# One Nanobody, One Helical Face: A Design Review

## The chemical problem

The target is the iron-only hydrogenase system regulator, a small bacterial protein. The surface of interest is awkward. Helices present long, positively charged lysines next to small or greasy residues, and a short loop adds an acid. A binder has to cover the greasy patches without stranding the lysine charges. Both the structures and the verdicts below are computed: models of each complex were generated and then judged, and nothing was measured.

Target sequence: MDLRIAIVGIIVEDIKVSDKVNEVLHEYSQYIEGRMGLPKVDENVNVISIVMKAPQDEISAMTGKIGMIENVNCKAVYSRA

The binder is a nanobody, a single antibody domain that makes contact mainly through three loops, CDR1, CDR2 and CDR3. Residues are numbered sequentially along each chain, not by an antibody scheme.

Starting binder sequence: QVQLVESGGGSVQAGGSLRLSCAASGSTLINYRIGWFRQAPGKEREGVAALLAKYDFTYYANSVKGRFTVSLDNAKNTVYLQMNSLKPEDTALYYCAAIDLDSNGPFSPSNFDYWGQGTQVTVSA

The two are predicted to dock like this:
Amino acid sequence: MDLRIAIVGIIVEDIKVSDKVNEVLHEYSQYIEGRMGLPKVDENVNVISIVMKAPQDEISAMTGKIGMIENVNCKAVYSRA
Amino acid sequence: QVQLVESGGGSVQAGGSLRLSCAASGSTLINYRIGWFRQAPGKEREGVAALLAKYDFTYYANSVKGRFTVSLDNAKNTVYLQMNSLKPEDTALYYCAAIDLDSNGPFSPSNFDYWGQGTQVTVSA
């Protein structure tokens, strides 16, 4: 199974769901090479940037889970190789 | 294309339980993002519970967390919403909805493409 490298951007627009987002990120912690968080970028907006190295299915699973959380937007940008 | 049919609604007293069913045809639900939504009279349709069966993931609105459980029976291609400890505030028309697994967007009514007809749940005090 080939490993992919991705940057995953997460915009959290309700601090009440931050714990759920962090639960999902913890589930995939073995695949996370780096993480940057900027709290309160605006009144109720937190930003998280993740660098992942993982099989495609794992990246898709994490981003899919986070995207179904209310008031959270999540997108991945993949390396070409 | 997937078609969705809800059932299992009805009237129950506060503290009671109901189980809603959402039977799917035309496609298998494991390939979809699935949501339960509800609409009380005079209110906007709101998200209740979400399921990504392929990834064994669920999400619940705070108002129902701990009381409602969503699950999928793959063999019957049917999603269930088990509703326990029901309150009068849970009275609403409940909808099952789906969108392709690869689609993006938030857990909101405007993001879902396929809808059932709805099933009425009425909880009396």
């Amino acid at each position: 199974m080939d490993l992919r490298i991705a940057i995953v951007g997460i915009i959290v627009e309700d601090i009440k769901v931050s714990d759920k987002v962090n639960e999902v990120l913890h589930e995939y912690s073995q695949y996370i090479e780096g993480r940057m968080g900027l709290p309160k970028v605006d009144e109720n907006v937190n930003v998280i940037s993740i660098v992942m190295k993982a099989p495609q299915d794992e990246i898709s699973a994490m981003t899919g889970k986070i995207g179904m959380i209310e008031n959270v937007n999540c997108k991945a940008v993949y390396s070409r190789a | 294309q997937v078609q969705l049919v809800e059932s299992g609604g009805g009237s129950v007293q506060a503290g009671g339980s109901l189980r809603l069913s959402c039977a799917a045809s035309g496609s298998t639900l494991i390939n979809y993002r699935i949501g339960w939504f509800r609409q009380a009279p005079g209110k906007e349709r709101e998200g209740v519970a979400a399921l990504l069966a392929k990834y064994d993931f669920t999400y619940y609105a705070n108002s129902v967390k701990g009381r409602f459980t969503v699950s999928l029976d793959n063999a019957k291609n049917t999603v269930y919403l088990q509703m326990n400890s029901l309150k009068p505030e849970d009275t609403a028309l409940y909808y099952c909805a789906a969108i392709d697994l690869d689609s993006n967007g938030p857990f909101s009514p405007s993001n879902f493409d396929y809808w059932g007809q709805g099933t009425q749940v009425t909880v009396s005090a």

Each candidate is compared with the reference, meaning the best design so far.

## CDR2 facing the helices

The first candidate carries A50→L + F57→D, both in CDR2. One edit enlarges a small side chain, and the other swaps a greasy ring for a short acid. The model of the starting design is too uncertain to show what either old residue touches. The A50→L + F57→D variant is predicted to bind less strongly, so the reference stays. The new model is equally unclear, so the contacts explain nothing. Losing the greasy ring at 57 may matter, but the edits cannot be separated.

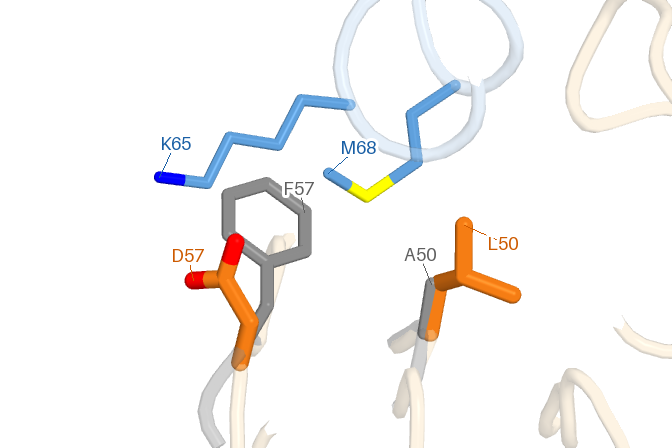
A50→L and F57→D near target residues K65 and M68, with the old side chains in gray, the new ones in orange and the target in blue. The close-ups each come from a single predicted structure, whose polar contacts are dashed; the text goes by what most predictions agree on, which may be fewer bonds.

Next comes L52→I, also in CDR2. The two side chains are equally greasy and differ only in where they branch. The old leucine's contacts cannot be read. Judged against the reference, this candidate's predicted hold on the target is firmer, and it becomes the new reference. I52 now rests against the target's M68, and the model is clear enough to read. The likely reason is shape: isoleucine, branched close to the backbone, may suit this spot better.

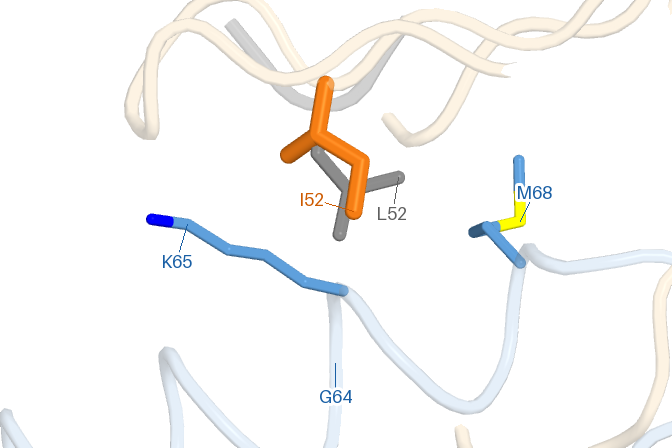
L52→I beside target residues G64, K65 and M68.

## Position 57 and its neighbors in CDR2 and CDR3

In the reference, F57 lies against the target's K20, K65 and I69, while G105 in CDR3 makes only slight contact with G67. The next candidate combines F57→W + G105→N, a larger aromatic ring and a side chain where there was none. Under this pair, predicted binding is far worse, and the reference is kept. Neither new residue has a dependable placement. The added size at both positions may be hard to fit, though the pair hides which edit costs more.

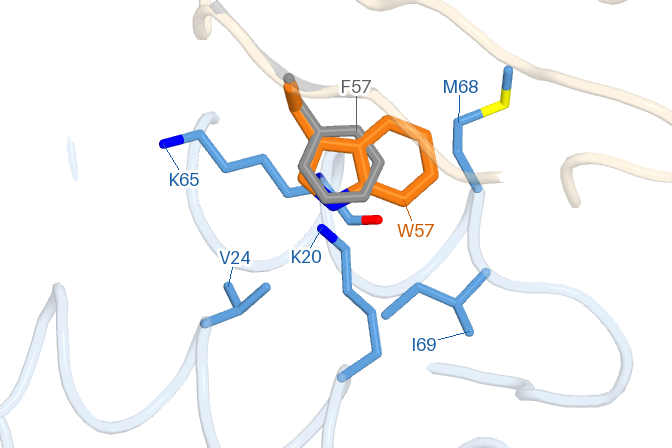
F57→W laid onto the earlier design's pose, with target residues K20, V24, K65, M68 and I69.

F57→H + F107→L changes two phenylalanines. F57 has the contacts just described, and F107, in CDR3, covers the target's M68 and E70. Modeling suggests that, upon this double edit, the binder loses much of its affinity for the target. The candidate is set aside. No contacts can be read at either position. Both edits give up a phenyl ring, which may be the common cause, but their shares are unknown.

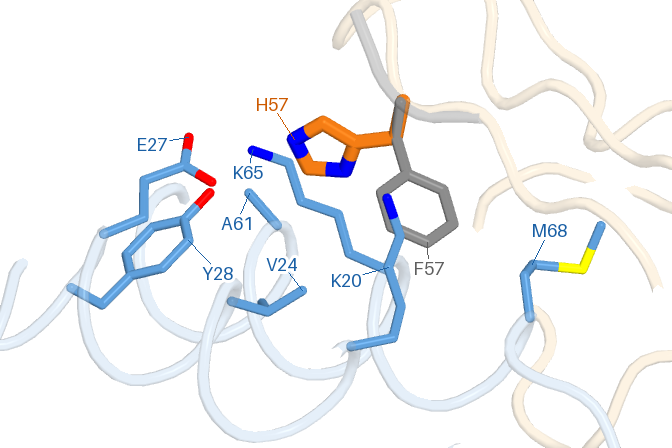
F57→H laid onto the earlier design's pose, near target residues K20, V24, E27, Y28, A61, K65 and M68.

T58→Y stands alone. T58 sits in CDR2, and its backbone, not its side chain, hydrogen-bonds to the target's K20. The T58→Y variant is predicted to bind less strongly, and the reference does not change. The bond to K20 no longer appears in a model that has become uncertain. A bulky ring may disturb the backbone here, even though the threonine side chain makes no listed contact of its own.

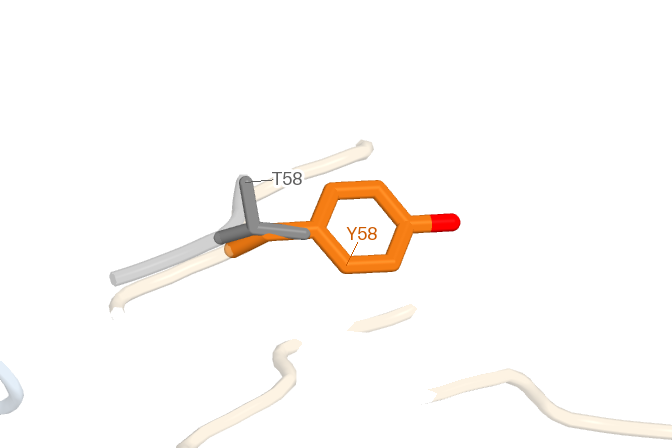
T58→Y, with no target residue close enough to be drawn.

F57→H now appears by itself, again replacing the ring that covers K20, K65 and I69. Judged against the reference, its predicted hold on the target is far looser, so F57 remains. This time the loss belongs to one edit. Histidine keeps an aromatic ring, but a smaller and more polar one that can carry positive charge, which is a plausible handicap beside two lysines. Its contacts cannot be read.

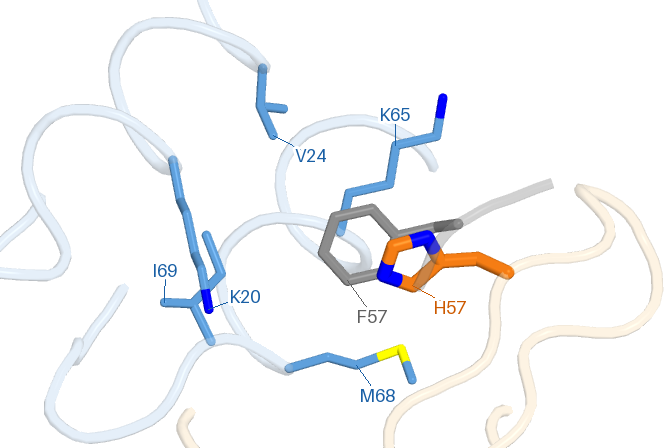
F57→H near target residues K20, V24, K65, M68 and I69.

F107→I tests the CDR3 phenylalanine alone, replacing the ring over M68 and E70 with a branched, greasy side chain. Under F107→I, predicted binding is far worse, and the edit is not carried forward. The model no longer places the residue reliably. Isoleucine is still greasy, so grease alone seems insufficient. The flat aromatic ring is probably part of what this position supplies.

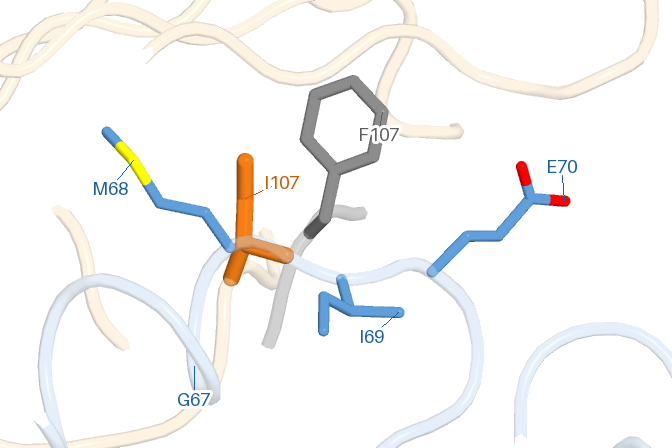
F107→I near target residues G67, M68, I69 and E70.

## From CDR1 to the CDR3 tip

I34→A + P106→R joins a CDR1 edit to one in CDR3. I34 has a marginal contact with the target's M68, and P106 has a similarly light one with G67. Modeling suggests that, upon this pair of edits, the binder loses much of its affinity for the target. The reference stands. The new side chains have no trustworthy contacts. Trimming isoleucine to alanine removes greasy bulk near M68, a possible cost, but the arginine could equally be responsible.

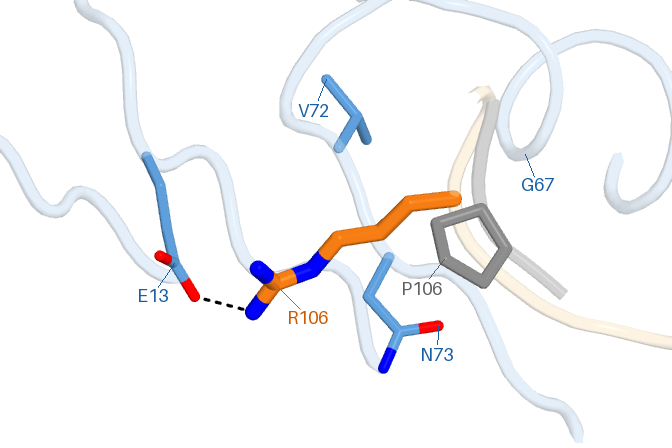
P106→R near target residues E13, G67, V72 and N73.

F57→I + Y59→N alters two CDR2 aromatics. F57 covers K20, K65 and I69. Y59 lies against V17, I69 and E70 and also hydrogen-bonds to E70. The F57→I + Y59→N variant is predicted to bind far less strongly, and both aromatics stay. Neither replacement is confidently placed. Two aromatic surfaces vanish together, which could explain the loss without dividing it between them.

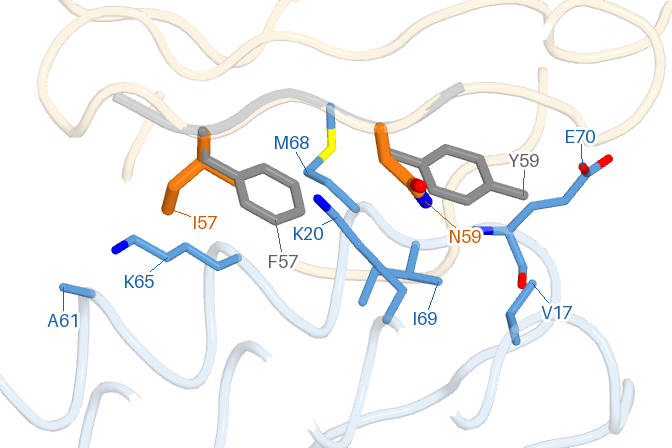
F57→I and Y59→N laid onto the earlier design's pose, near target residues V17, K20, A61, K65, M68, I69 and E70.

I52→F + F112→W enlarges two side chains that both rest on the target's M68, one from CDR2 and one from CDR3. Judged against the reference, this candidate's predicted hold on the target is far looser, and it goes no further. The contacts of both residues become unreadable. Crowding around M68 is a reasonable suspicion, though either edit could be the source.

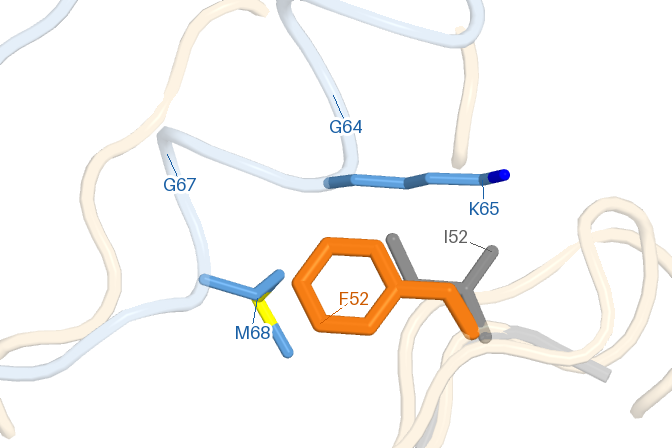
I52→F laid onto the earlier design's pose, near target residues G64, K65, G67 and M68.

N104→D + P106→R places an acid and a base two residues apart in CDR3. N104 has no steady contact with the target, and P106 only brushes G67. Under this pair, predicted binding is far better, and both edits enter the reference. D104 forms a salt bridge with the target's K75, lies against it, and hydrogen-bonds to it through its backbone. R106 rests on N73. The opposite charges of D104 and K75 offer a likely reason, but the pair alone does not show how much each edit contributes.

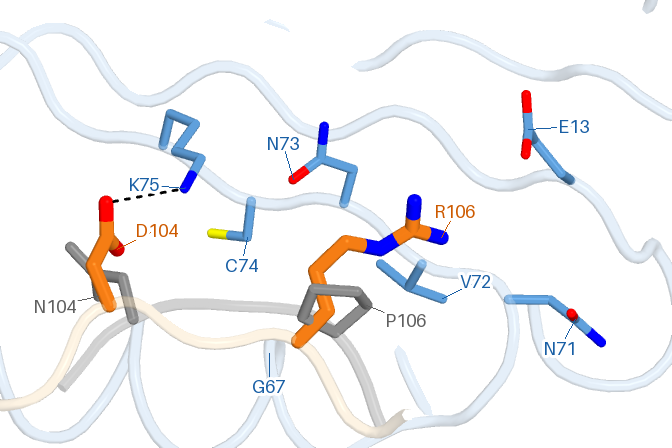
N104→D and P106→R near target residues E13, G67, N71, V72, N73, C74 and K75.

## Backbone bonds and aromatic rings

T58→V + F107→W follows. T58 bonds to K20 through its backbone. F107 covers M68 and E70, and its backbone shares a hydrogen bond with the backbone of G67. Modeling suggests that, upon this double edit, the binder loses much of its affinity for the target. The reference holds. W107 keeps every contact F107 had, and Y59 gains one with K20. However, V58 now only grazes K20, and F57 comes away from I69. These losses may outweigh the gain, but neither edit can be singled out.

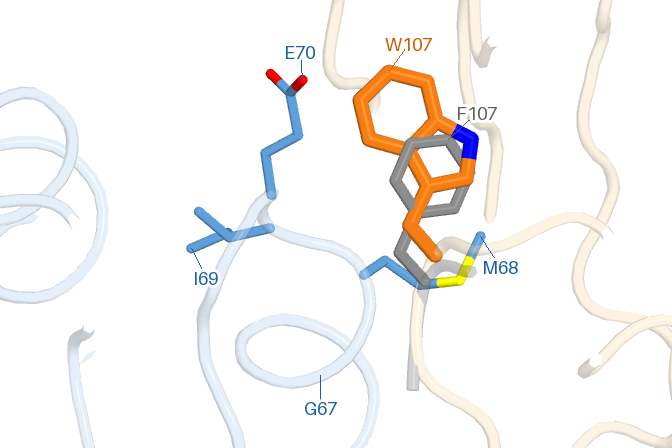
F107→W near target residues G67, M68, I69 and E70.

Y59→F removes a single hydroxyl group. In the reference, Y59 lies against I69 and E70 and hydrogen-bonds to E70. The Y59→F variant is predicted to bind less strongly, so tyrosine remains. F59 still covers I69 and E70 and even adds V17, but the hydrogen bond is gone. Because nothing else was edited, the missing hydroxyl is the natural explanation.

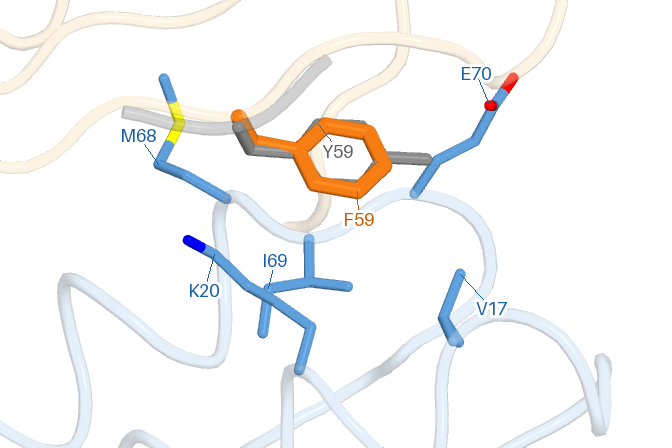
Y59→F near target residues V17, K20, M68, I69 and E70.

I52→L + F107→T restores the original leucine in CDR2 and puts a small, polar residue in CDR3. I52 rests on M68. F107 covers M68 and E70 and keeps its backbone bond to G67. Judged against the reference, the predicted hold on the target is far looser, and neither edit is adopted. Both positions lose their readable contacts. Threonine cannot replace a ring's greasy surface, although the leucine may also contribute.

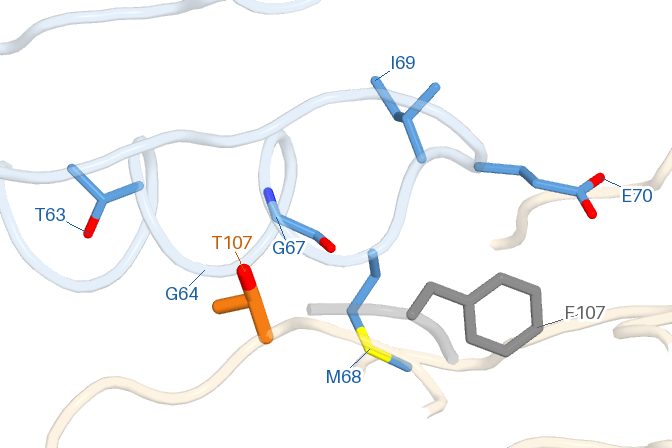
F107→T laid onto the earlier design's pose, near target residues T63, G64, G67, M68, I69 and E70.

## The CDR3 tip and the base of CDR2

D104→G strips away the side chain that pairs with the target's K75. Under this single edit, predicted binding is far worse, and D104 is retained. G104 only skims C74 and K75. R106 gains a salt bridge with the target's E13, and Y59 gains contact with K20. Against that, F57 leaves I69, T58 loses its backbone bond to K20, and Y59 loses its bond to E70. Losing the negative charge opposite K75 is the likeliest root of the decline.

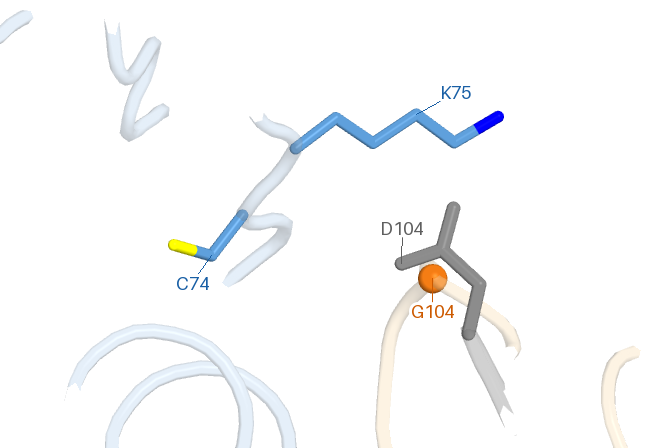
D104→G near target residues C74 and K75.

R106→S + F107→N changes two adjacent CDR3 residues. R106 rests on N73, while F107 covers M68 and E70 and bonds to G67 through its backbone. Modeling suggests that, upon this pair of edits, the binder loses much of its affinity for the target. The reference is unchanged. Neither new residue can be placed with confidence. Asparagine offers no greasy ring for M68, a probable cost, though the serine's part remains unknown.

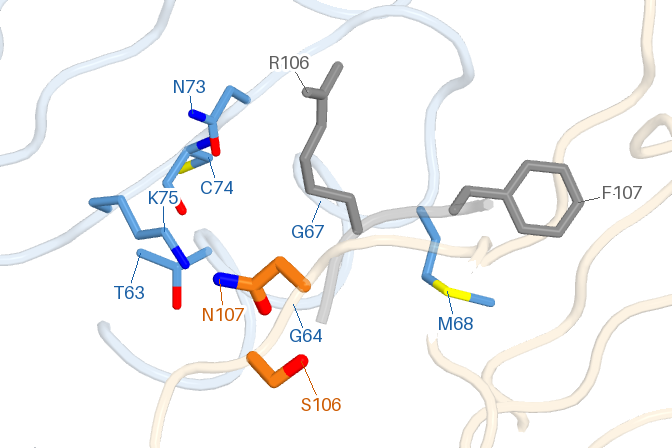
R106→S and F107→N laid onto the earlier design's pose, near target residues T63, G64, G67, M68, N73, C74 and K75.

I52→V + T58→S makes two modest trims in CDR2. I52 rests on M68, and T58 bonds to K20 through its backbone. The I52→V + T58→S variant is predicted to bind far less strongly, and it is dropped. Both contacts disappear from an uncertain model. Valine is slightly smaller than isoleucine and may fill the space by M68 less well, but the size of the drop is not explained by anything visible.

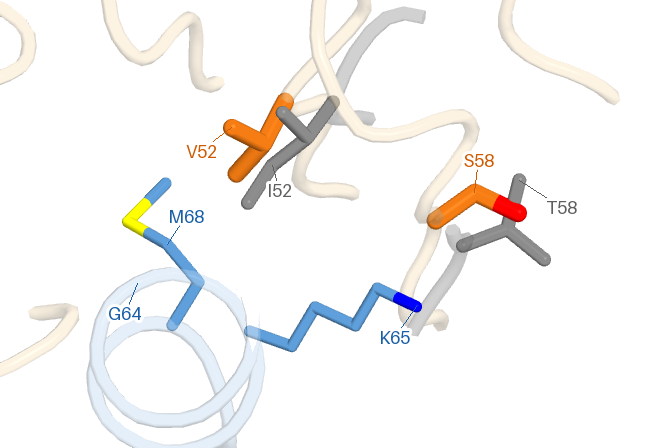
I52→V and T58→S near target residues G64, K65 and M68.

## CDR1 and CDR3 together

R33→Y + R106→N replaces two arginines, one in CDR1 and one in CDR3. R33 lies against the target's M68, and R106 rests on N73. Judged against the reference, this candidate's predicted hold on the target is far firmer, and both edits are carried forward. Y33 covers G64 as well as M68, whereas N106 makes only faint contact with G67 and M68. The broader aromatic contact from Y33 may help, but the edits were not tried apart.

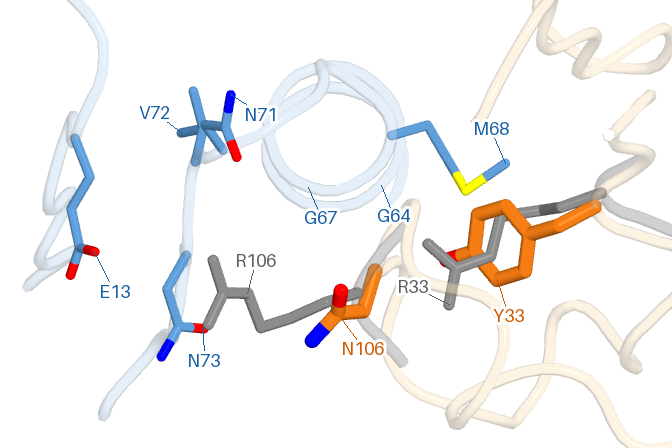
R33→Y and R106→N near target residues E13, G64, G67, M68, N71, V72 and N73.

## The finished design

The last candidate is the best overall. It carries R33→Y, L52→I, N104→D and P106→N relative to the start, and its predicted binding is far better.

Final binder sequence: QVQLVESGGGSVQAGGSLRLSCAASGSTLINYYIGWFRQAPGKEREGVAALIAKYDFTYYANSVKGRFTVSLDNAKNTVYLQMNSLKPEDTALYYCAAIDLDSDGNFSPSNFDYWGQGTQVTVSA

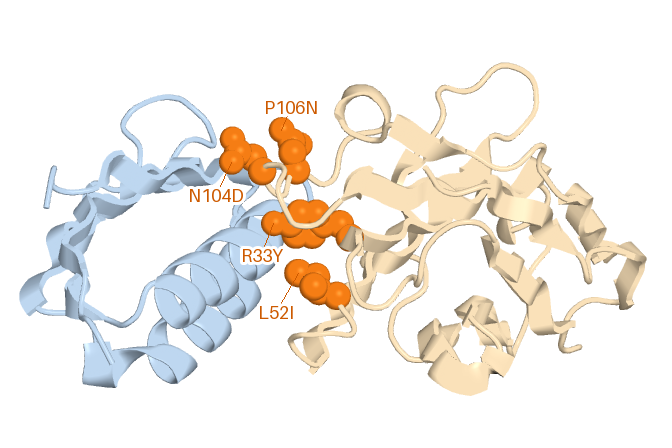
The whole final complex, with the target in pale blue, the binder in pale orange and the side chains that differ from the start shown as orange spheres.

## What this target wants from a binder

The predictions favor a greasy, closely fitted cluster around the target's M68. In the final model, Y33, A50, I52, F107 and F112 all meet there. Isoleucine is the best-supported choice at 52: it improved on leucine when tested alone, and the candidates carrying phenylalanine, leucine or valine there all fared worse, though each included a second edit. At 107, phenylalanine is favored. Isoleucine alone was much worse, and leucine, tryptophan, threonine and asparagine lost in pairs.

Beside the lysines, the predictions favor phenylalanine at 57, where it lies on K20 and K65. Histidine alone cost a great deal, while aspartate, tryptophan and isoleucine fared worse in combination. Y55 also covers K65 and A61, but it was never varied. T58 deserves caution because its backbone bonds to K20. Tyrosine there was worse alone, and valine and serine lost in pairs.

At the edges, polar groups appear to need specific partners. Tyrosine suits 59, where its hydroxyl accompanies the bond to E70, and aspartate suits 104, where it pairs with K75. Removing either feature alone weakened predicted binding.

Tyrosine at 33 and asparagine at 106 are promising but unseparated. Arginine at 106 appeared in both a losing and a winning pair, so its own value is unclear. Overall, the predictions advise against giving up the aromatic rings at 57 and 107, the acid at 104 or the hydroxyl at 59, and against assuming that a similar side chain will serve equally well.